Varying a nanobody against a polyketide cyclase/dehydrase

The target is a polyketide cyclase/dehydrase from Actinomycetes, or possibly one domain of it. The site is a stretch of beta strands and neighboring loops, where small nonpolar side chains lie among charged ones.

Target sequence: MGLTWGTVRRSAVVCGPRGADEVWDRYVRPRRWPEWSPQIRSVDYPAGVLGAGGAGAVRGPLGVRVRFRVVDVDPAGPVRSWSWVVSAAGLRLGLRHTVEAAGTGTRTGLTIEGPAPAVLGYLPIARLALRRLVR

Starting nanobody (VHH): EVQLVESGGGVVQPGGSLRLSCAASGFTSNDYADYWYRQAAGIERELIATIGIGGRTIYVDSVKGRFTISRDNSENTMYLQMNSLRAEDTGLYYCARRFVIGQIYEYWGQGTLVTVSS

Backbone model:
């Protein structure tokens, strides 16, 4: 008999003064993720820019390694978006990011879905990272 | 049950055409991207074409202009139209579907064989 985790879905919206093109560039270039995401030390990814179907891994503090797969990248239109699935220790999170100009700054959206401990545990870290992303 | 089933593979001469189909069943979410991969003998599976959640298509350079991915959401089927086939296109072709939401994020078909030979 095993403990089954319920799936939860949570969203966040964060706005800031950094321009939408720069915010998008920070998102779609995994080498830039450590610049704004405090939980990320480095990223293993075979290309300079994210592409649908691409796979990689994020390395964090204490050697923590999280694998990921990019599902979709949509760089066009007034709302840009990208989606990915991340996996660690048998837990998976699905994440969808949006980027939209707000005046001279940016409005970012994030939706996370997965097992409750993973979603609820990561959400505060994600919010902090998003605040750094748009500043 | 959730399934992807490829069909349309076969033997064709260089310069010929094939249309691969991938029928999807048992899916309840609309937030997915669809993919075609191919695998030649002794080589790792290679992504060749993508149709995104919003319908944007992307191809690797080796198939651009020759292959077209498409999707018919009303028939829950995706397609790969392959024109101007070359010997190096020979291989096992797989469709795949990935979701952002859900317990299982990745599904694969069983593969359909394409042989390009004179």
């Amino acid at each position: 008999m095993g403990l089954t985790w319920g799936t939860v879905r949570r969203s966040a919206v964060v706005c800031g003064p950094r321009g939408a093109d720069e915010v998008w560039d920070r998102y779609v270039r995994p080498r830039r993720w450590p610049e704004w995401s405090p939980q990320i030390r480095s990223v293993d990814y075979p290309a300079g820019v994210l592409g649908a179907g691409g796979a990689g891994a994020v390395r964090g503090p204490l050697g923590v390694r999280v694998r990921f797969r990019v599902v979709d990248v949509d760089p066009a239109g007034p709302v840009r978006s990208w989606s990915w699935v991340v996996s660690a220790a048998g837990l998976r999170l699905g994440l969808r990011h949006t980027v939209e100009a707000a005046g001279t700054g940016t409005r970012t959206g994030l939706t996370i879905e997965g097992p409750a401990p993973a979603v609820l545990g990561y959400l505060p870290i994600a919010r902090l990272a998003l605040r750094r992303l748009v500043r | 049950e959730v399934q992807l089933v490829e069909s349309g593979g076969g033997v064709v001469q260089p310069g010929g055409s094939l249309r691969l189909s991938c029928a999807a069943s048992g899916f309840t979410s609309n937030d997915y991207a669809d993919y075609w991969y191919r695998q030649a003998a002794g080589i790792e599976r290679e992504l060749i074409a993508t149709i995104g959640i919003g319908g944007r298509t992307i191809y690797v350079d080796s198939v651009k202009g020759r292959f077209t991915i498409s999707r018919d959401n009303s028939e829950n089927t995706m397609y790969l139209q392959m024109n101007s086939l070359r010997a190096e296109d020979t291989g096992l072709y797989y469709c795949a579907r990935r979701f952002v939401i859900g317990q299982i994020y990745e599904y694969w078909g069983q593969g359909t064989l394409v042989t390009v030979s004179s």

Numbering runs sequentially along each chain, without an antibody scheme. All structures and binding effects here are computed, not measured. Each trial makes an edit to the parent, the best design so far, and is judged against it.

Trial 1 makes Y35Q in the binder's CDR1, where tyrosine rests against target A52 and G53 and hydrogen bonds to the backbone of target V71. The edit is predicted to be highly detrimental to binding. The variant has no reliable placement on the target, perhaps because a flexible, polar glutamine cannot replace a broad ring.

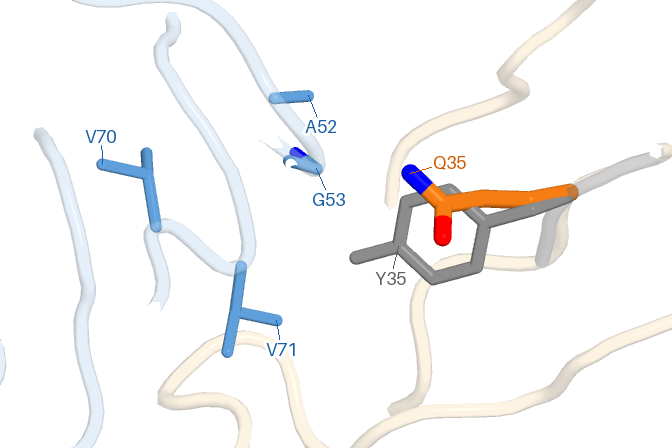
Y35Q laid onto the parent's pose, with the old side chain gray, the new one orange, and target A52, G53, V70 and V71 blue. Only one of the repeated predictions is pictured each time, with dashes for its possible hydrogen bonds; the text follows the consensus of the predictions, so the two can differ.

Trial 2 makes A33V, enlarging a CDR1 alanine that sits against target V71. The parent is expected to remain by far the better binder. No convincing complex emerges, which suggests that this spot has too little room for a branched side chain.

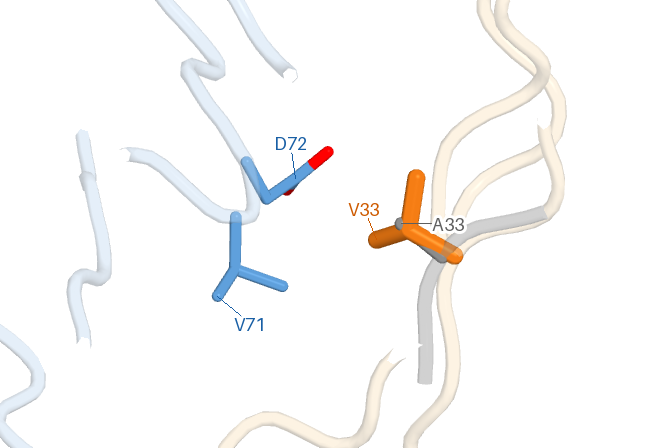
A33V beside target V71 and D72.

Trial 3 makes I53H in CDR2. The isoleucine leans on target D72 and hydrogen bonds to it through its own backbone. Predicted binding deteriorates sharply. The binder's position becomes uncertain, and a polar ring may fit poorly where an aliphatic group sat.

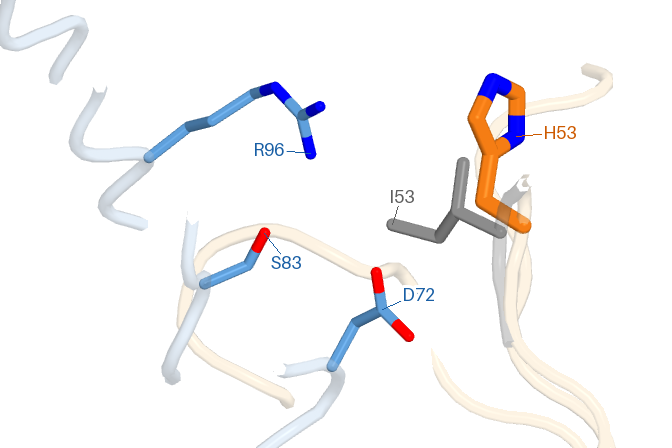
I53H laid onto the parent's pose, near target D72, S83 and R96.

Trial 4 makes Y105E in CDR3, replacing a tyrosine that lies against target V85 and R92. The computed outcome is a loss of binding. Glutamate could in principle pair with the arginine, but no dependable pose is found. A charge beside the nonpolar valine may be costly.

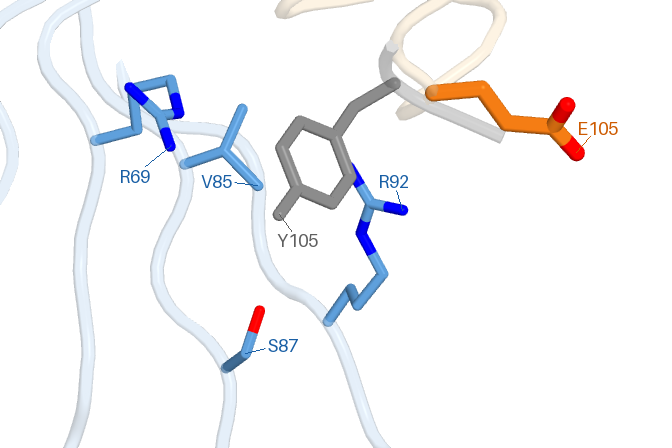
Y105E among target R69, V85, S87 and R92.

Trial 5 makes Y105G, taking the same tyrosine away from target V85 and R92 and leaving no side chain. The predicted effect is much stronger binding. Glycine only grazes R92, but binder I104 now meets target V85, and binder I101 reaches target R9, while binder Y35 loses target G53. Less bulk and a freer backbone probably let CDR3 settle differently. Y105G is carried forward.

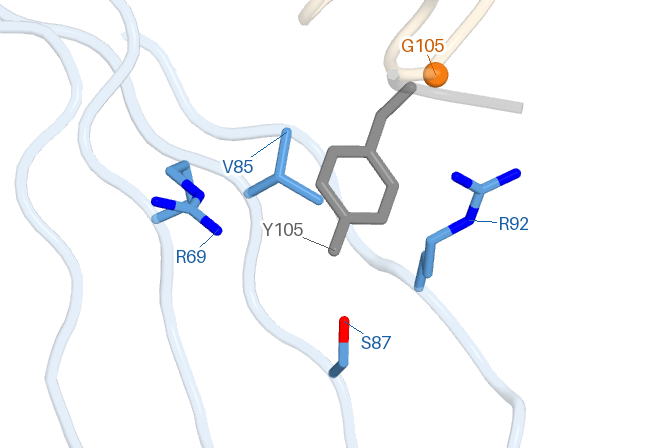
Y105G among target R69, V85, S87 and R92.

Trial 6 makes E106D, shortening the CDR3 glutamate that forms a salt bridge with target R69. With this edit, modelled binding appears greatly diminished. Aspartate loses the bridge and merely brushes target R92. Binder Y35 also comes away from target A52, and binder I104 stops resting on R92. The charge is unchanged, so reach seems to be what matters.

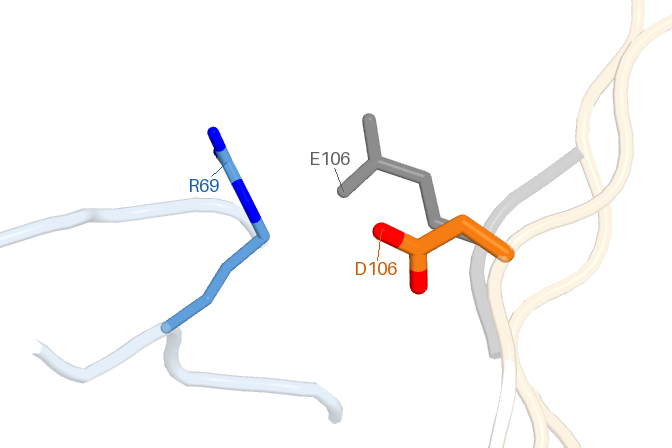
E106D beside target R69.

Trial 7 makes I58V, trimming a CDR2 residue in faint contact with target V73. The edit is predicted to benefit binding. Valine makes no lasting contact with the target, so the contacts do not explain the gain. I58V joins Y105G in the parent.

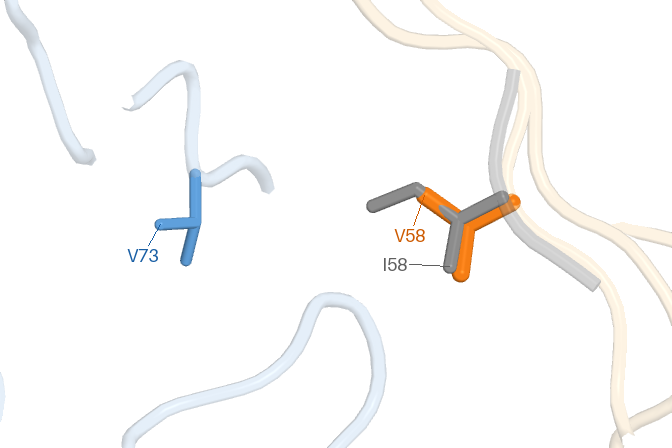
I58V near target V73.

Trial 8 makes I101F in CDR3, where isoleucine touches target R9 and E113. The variant is expected to outperform the parent as a binder. Phenylalanine keeps those partners and adds target G94, L95, R96 and T111, although binder V100 loses target V71 and binder I104 loses target G94. A flat ring plausibly suits the strand surface that glycine leaves open. I101F is carried forward too.

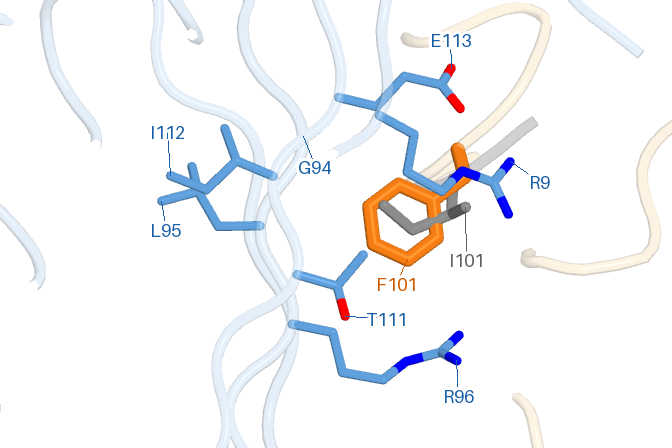
I101F with target R9, G94, L95, R96, T111, I112 and E113.

Trial 9 makes Y35F. In this parent, the CDR1 tyrosine touches target A52 and hydrogen bonds to the backbone of target V71. Predicted binding remains comparable, and the parent stays. Phenylalanine gives up the hydrogen bond but contacts target A52 and G53, suggesting that the ring matters more than the hydroxyl.

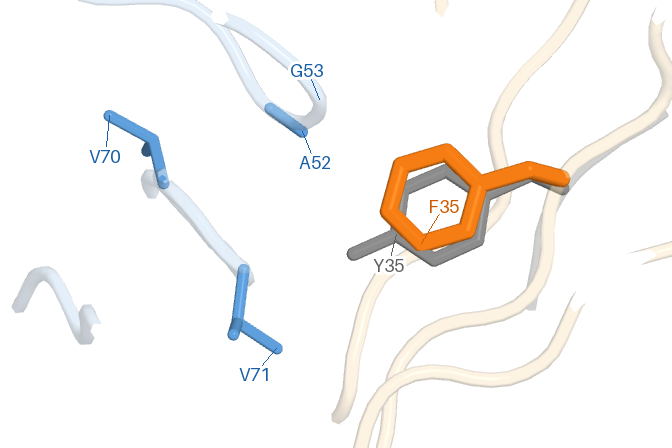
Y35F beside target A52, G53, V70 and V71.

Trial 10 makes R56Y in CDR2, where arginine lies against target P75. The computed outcome is no real change in binding, so the edit is not kept. Tyrosine spreads across target D74, P75 and A76, but wider coverage of this patch seems to add little.

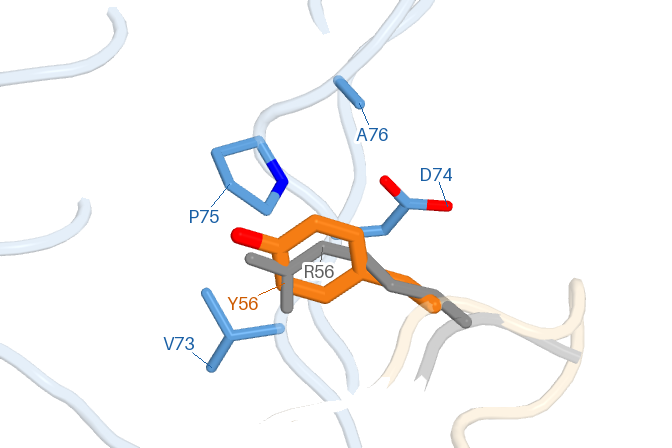
R56Y alongside target V73, D74, P75 and A76.

Trial 11 makes Y35I, swapping the ring that meets target A52 and bonds to target V71 for a branched aliphatic group. The predicted effect is far weaker binding. Isoleucine finds no stable contact and the pose shifts. Binder V100 leaves target L95, binder I104 loses its backbone hydrogen bond to target R92, and binder E106 loses its salt bridge to target R69. Nonpolar character alone apparently cannot hold this position.

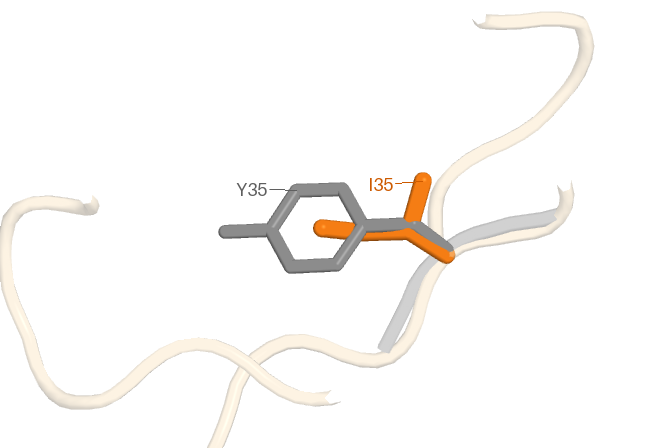
Y35I with the parent laid onto the new pose, and no target residue close enough to draw.

Trial 12 makes Y35M, putting an unbranched, flexible side chain in place of the tyrosine at target A52 and V71. Modelled binding appears diminished. Methionine only skims target G53 and V71, though binder V100 regains V71. It may fill part of the space without supplying the ring's flat face.

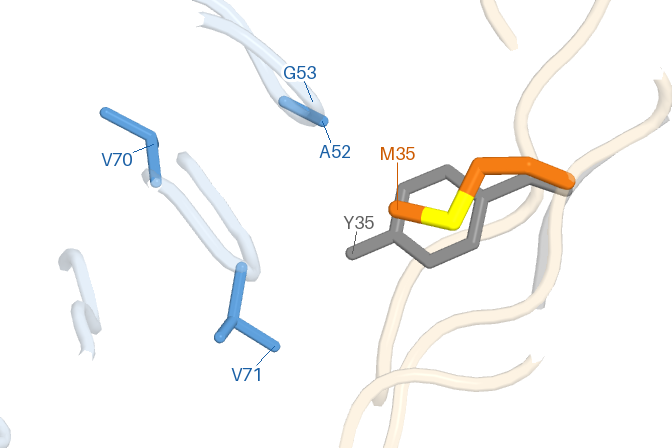
Y35M beside target A52, G53, V70 and V71.

Trial 13 makes V100I in CDR3, where valine sits on target S83, G94 and L95. The edit is predicted to be neutral for binding and is left behind. Isoleucine keeps S83 and trades the others for target V71 and R96, seemingly an even exchange.

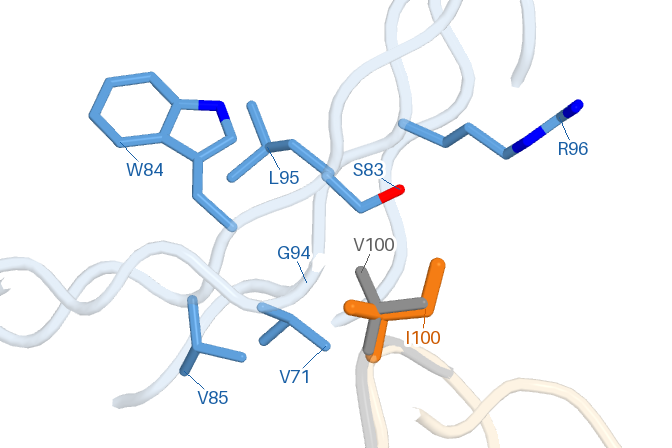
V100I with target V71, S83, W84, V85, G94, L95 and R96.

Trial 14 makes R56F, again replacing the CDR2 arginine next to target P75. The variant is expected to match the parent as a binder, so arginine stays. Phenylalanine covers target D74, P75 and A76 as tyrosine did. Neither a positive charge nor a ring seems decisive here.

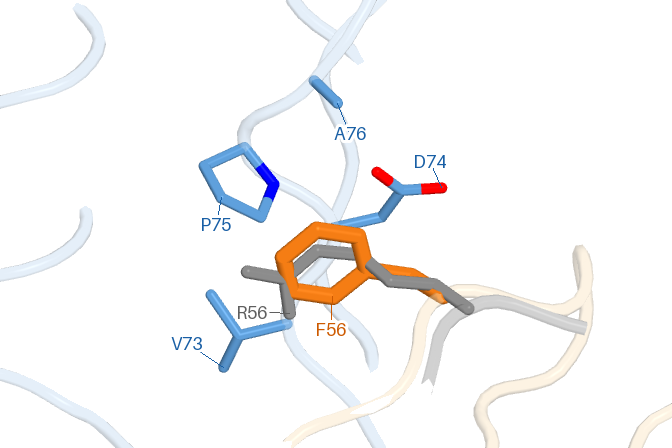
R56F alongside target V73, D74, P75 and A76.

Trial 15 makes G54T, adding a side chain to a CDR2 glycine that lightly touches target D72. Predicted binding stays about level, and the parent is retained. Threonine contacts target D74 and hydrogen bonds to it. That bond may only repay the cost of displacing water or restricting the loop.

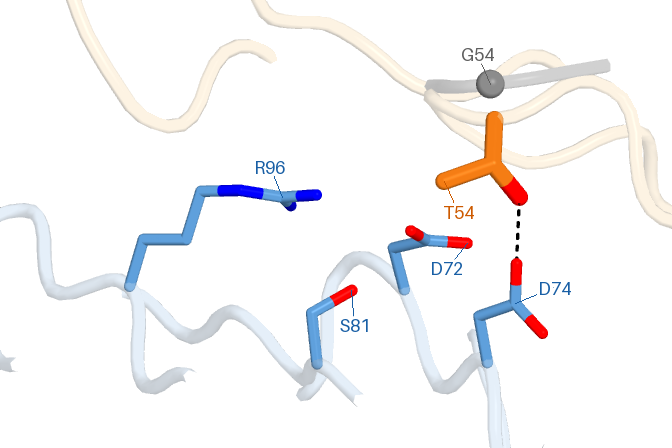
G54T near target D72, D74, S81 and R96.

Trial 16 makes R98I in CDR3. The arginine lies against target R69 and V71, which puts like charges close together. The computed outcome is essentially unchanged binding, and the edit is not kept. Isoleucine holds both contacts without the charge. Binder Y35 gains target G53, while binder I104 gains target G94 and stops resting on target R92. Any repulsion may be mild, or its relief offset by these shifts.

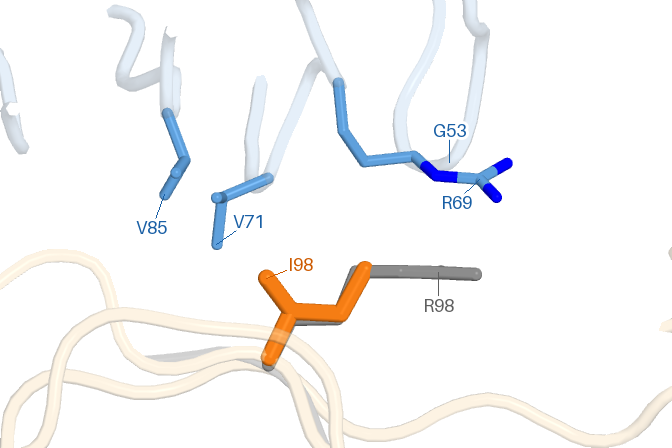
R98I with target G53, R69, V71 and V85.

Trial 17 makes I53V, shortening the CDR2 residue that touches target D72 and bonds to it through the backbone. Modelled binding appears unaffected, so the parent stands. Valine preserves both interactions, suggesting that a slightly smaller branched side chain serves equally well.

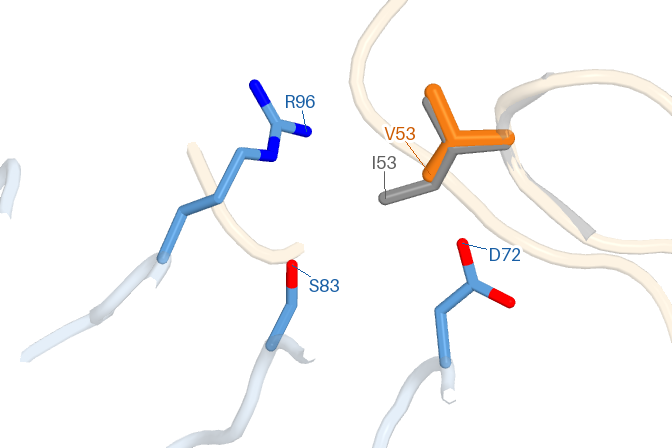
I53V near target D72, S83 and R96.

Trial 18 makes N30R in CDR1, where asparagine has no persistent contact with the target. The edit is predicted to be neutral for binding and is not adopted. Arginine finds no regular partner either, probably because the position lies outside the interface.

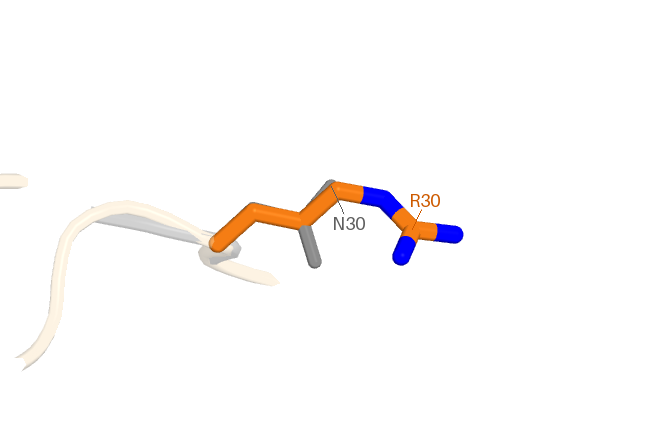
N30R, with no target residue close enough to draw.

The best design of the series carries I58V, I101F and Y105G. It is predicted to bind far better than the start, and its interface is modelled with confidence.

Final sequence: EVQLVESGGGVVQPGGSLRLSCAASGFTSNDYADYWYRQAAGIERELIATIGIGGRTVYVDSVKGRFTISRDNSENTMYLQMNSLRAEDTGLYYCARRFVFGQIGEYWGQGTLVTVSS

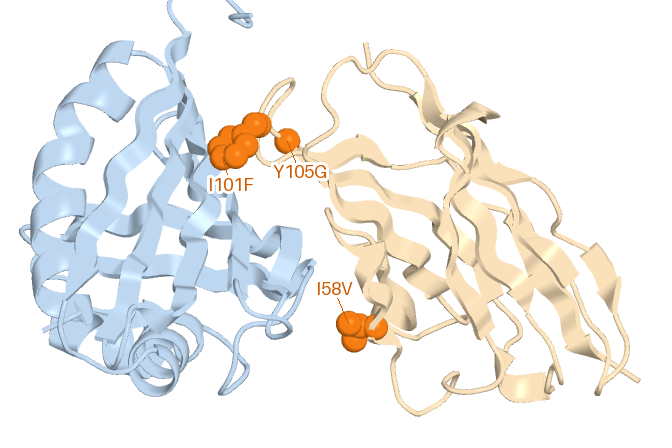
The whole final complex, with the target pale blue, the binder pale orange, and side chains that differ from the start as orange spheres.

Against this target, the predictions favor a CDR3 that lies closely along the strands. That means phenylalanine at binder position 101, over target G94 and its neighbors, valine or isoleucine at 100, and glycine at 105, which seems to let binder I104 reach target V85. Binder position 106 favors a glutamate long enough to pair with target R69. The final model also has backbone hydrogen bonds from binder G102 and I104 to target E113 and R92 respectively, and a salt bridge from binder D31 to target R96, though no trial edits those residues.

In the binder's other loops, the predictions favor a small alanine at 33 against target V71, tyrosine or phenylalanine at 35 beside target A52, and isoleucine or valine at 53 against target D72. Valine is preferred to isoleucine at 58, for reasons the contacts leave open. Binder positions 30, 54, 56 and 98 tolerate the edits tried, with no predicted gain even where contacts are added. The changes to avoid are removing the ring at 35, adding bulk at 33, placing histidine at 53 or glutamate at 105, and shortening the acid at 106.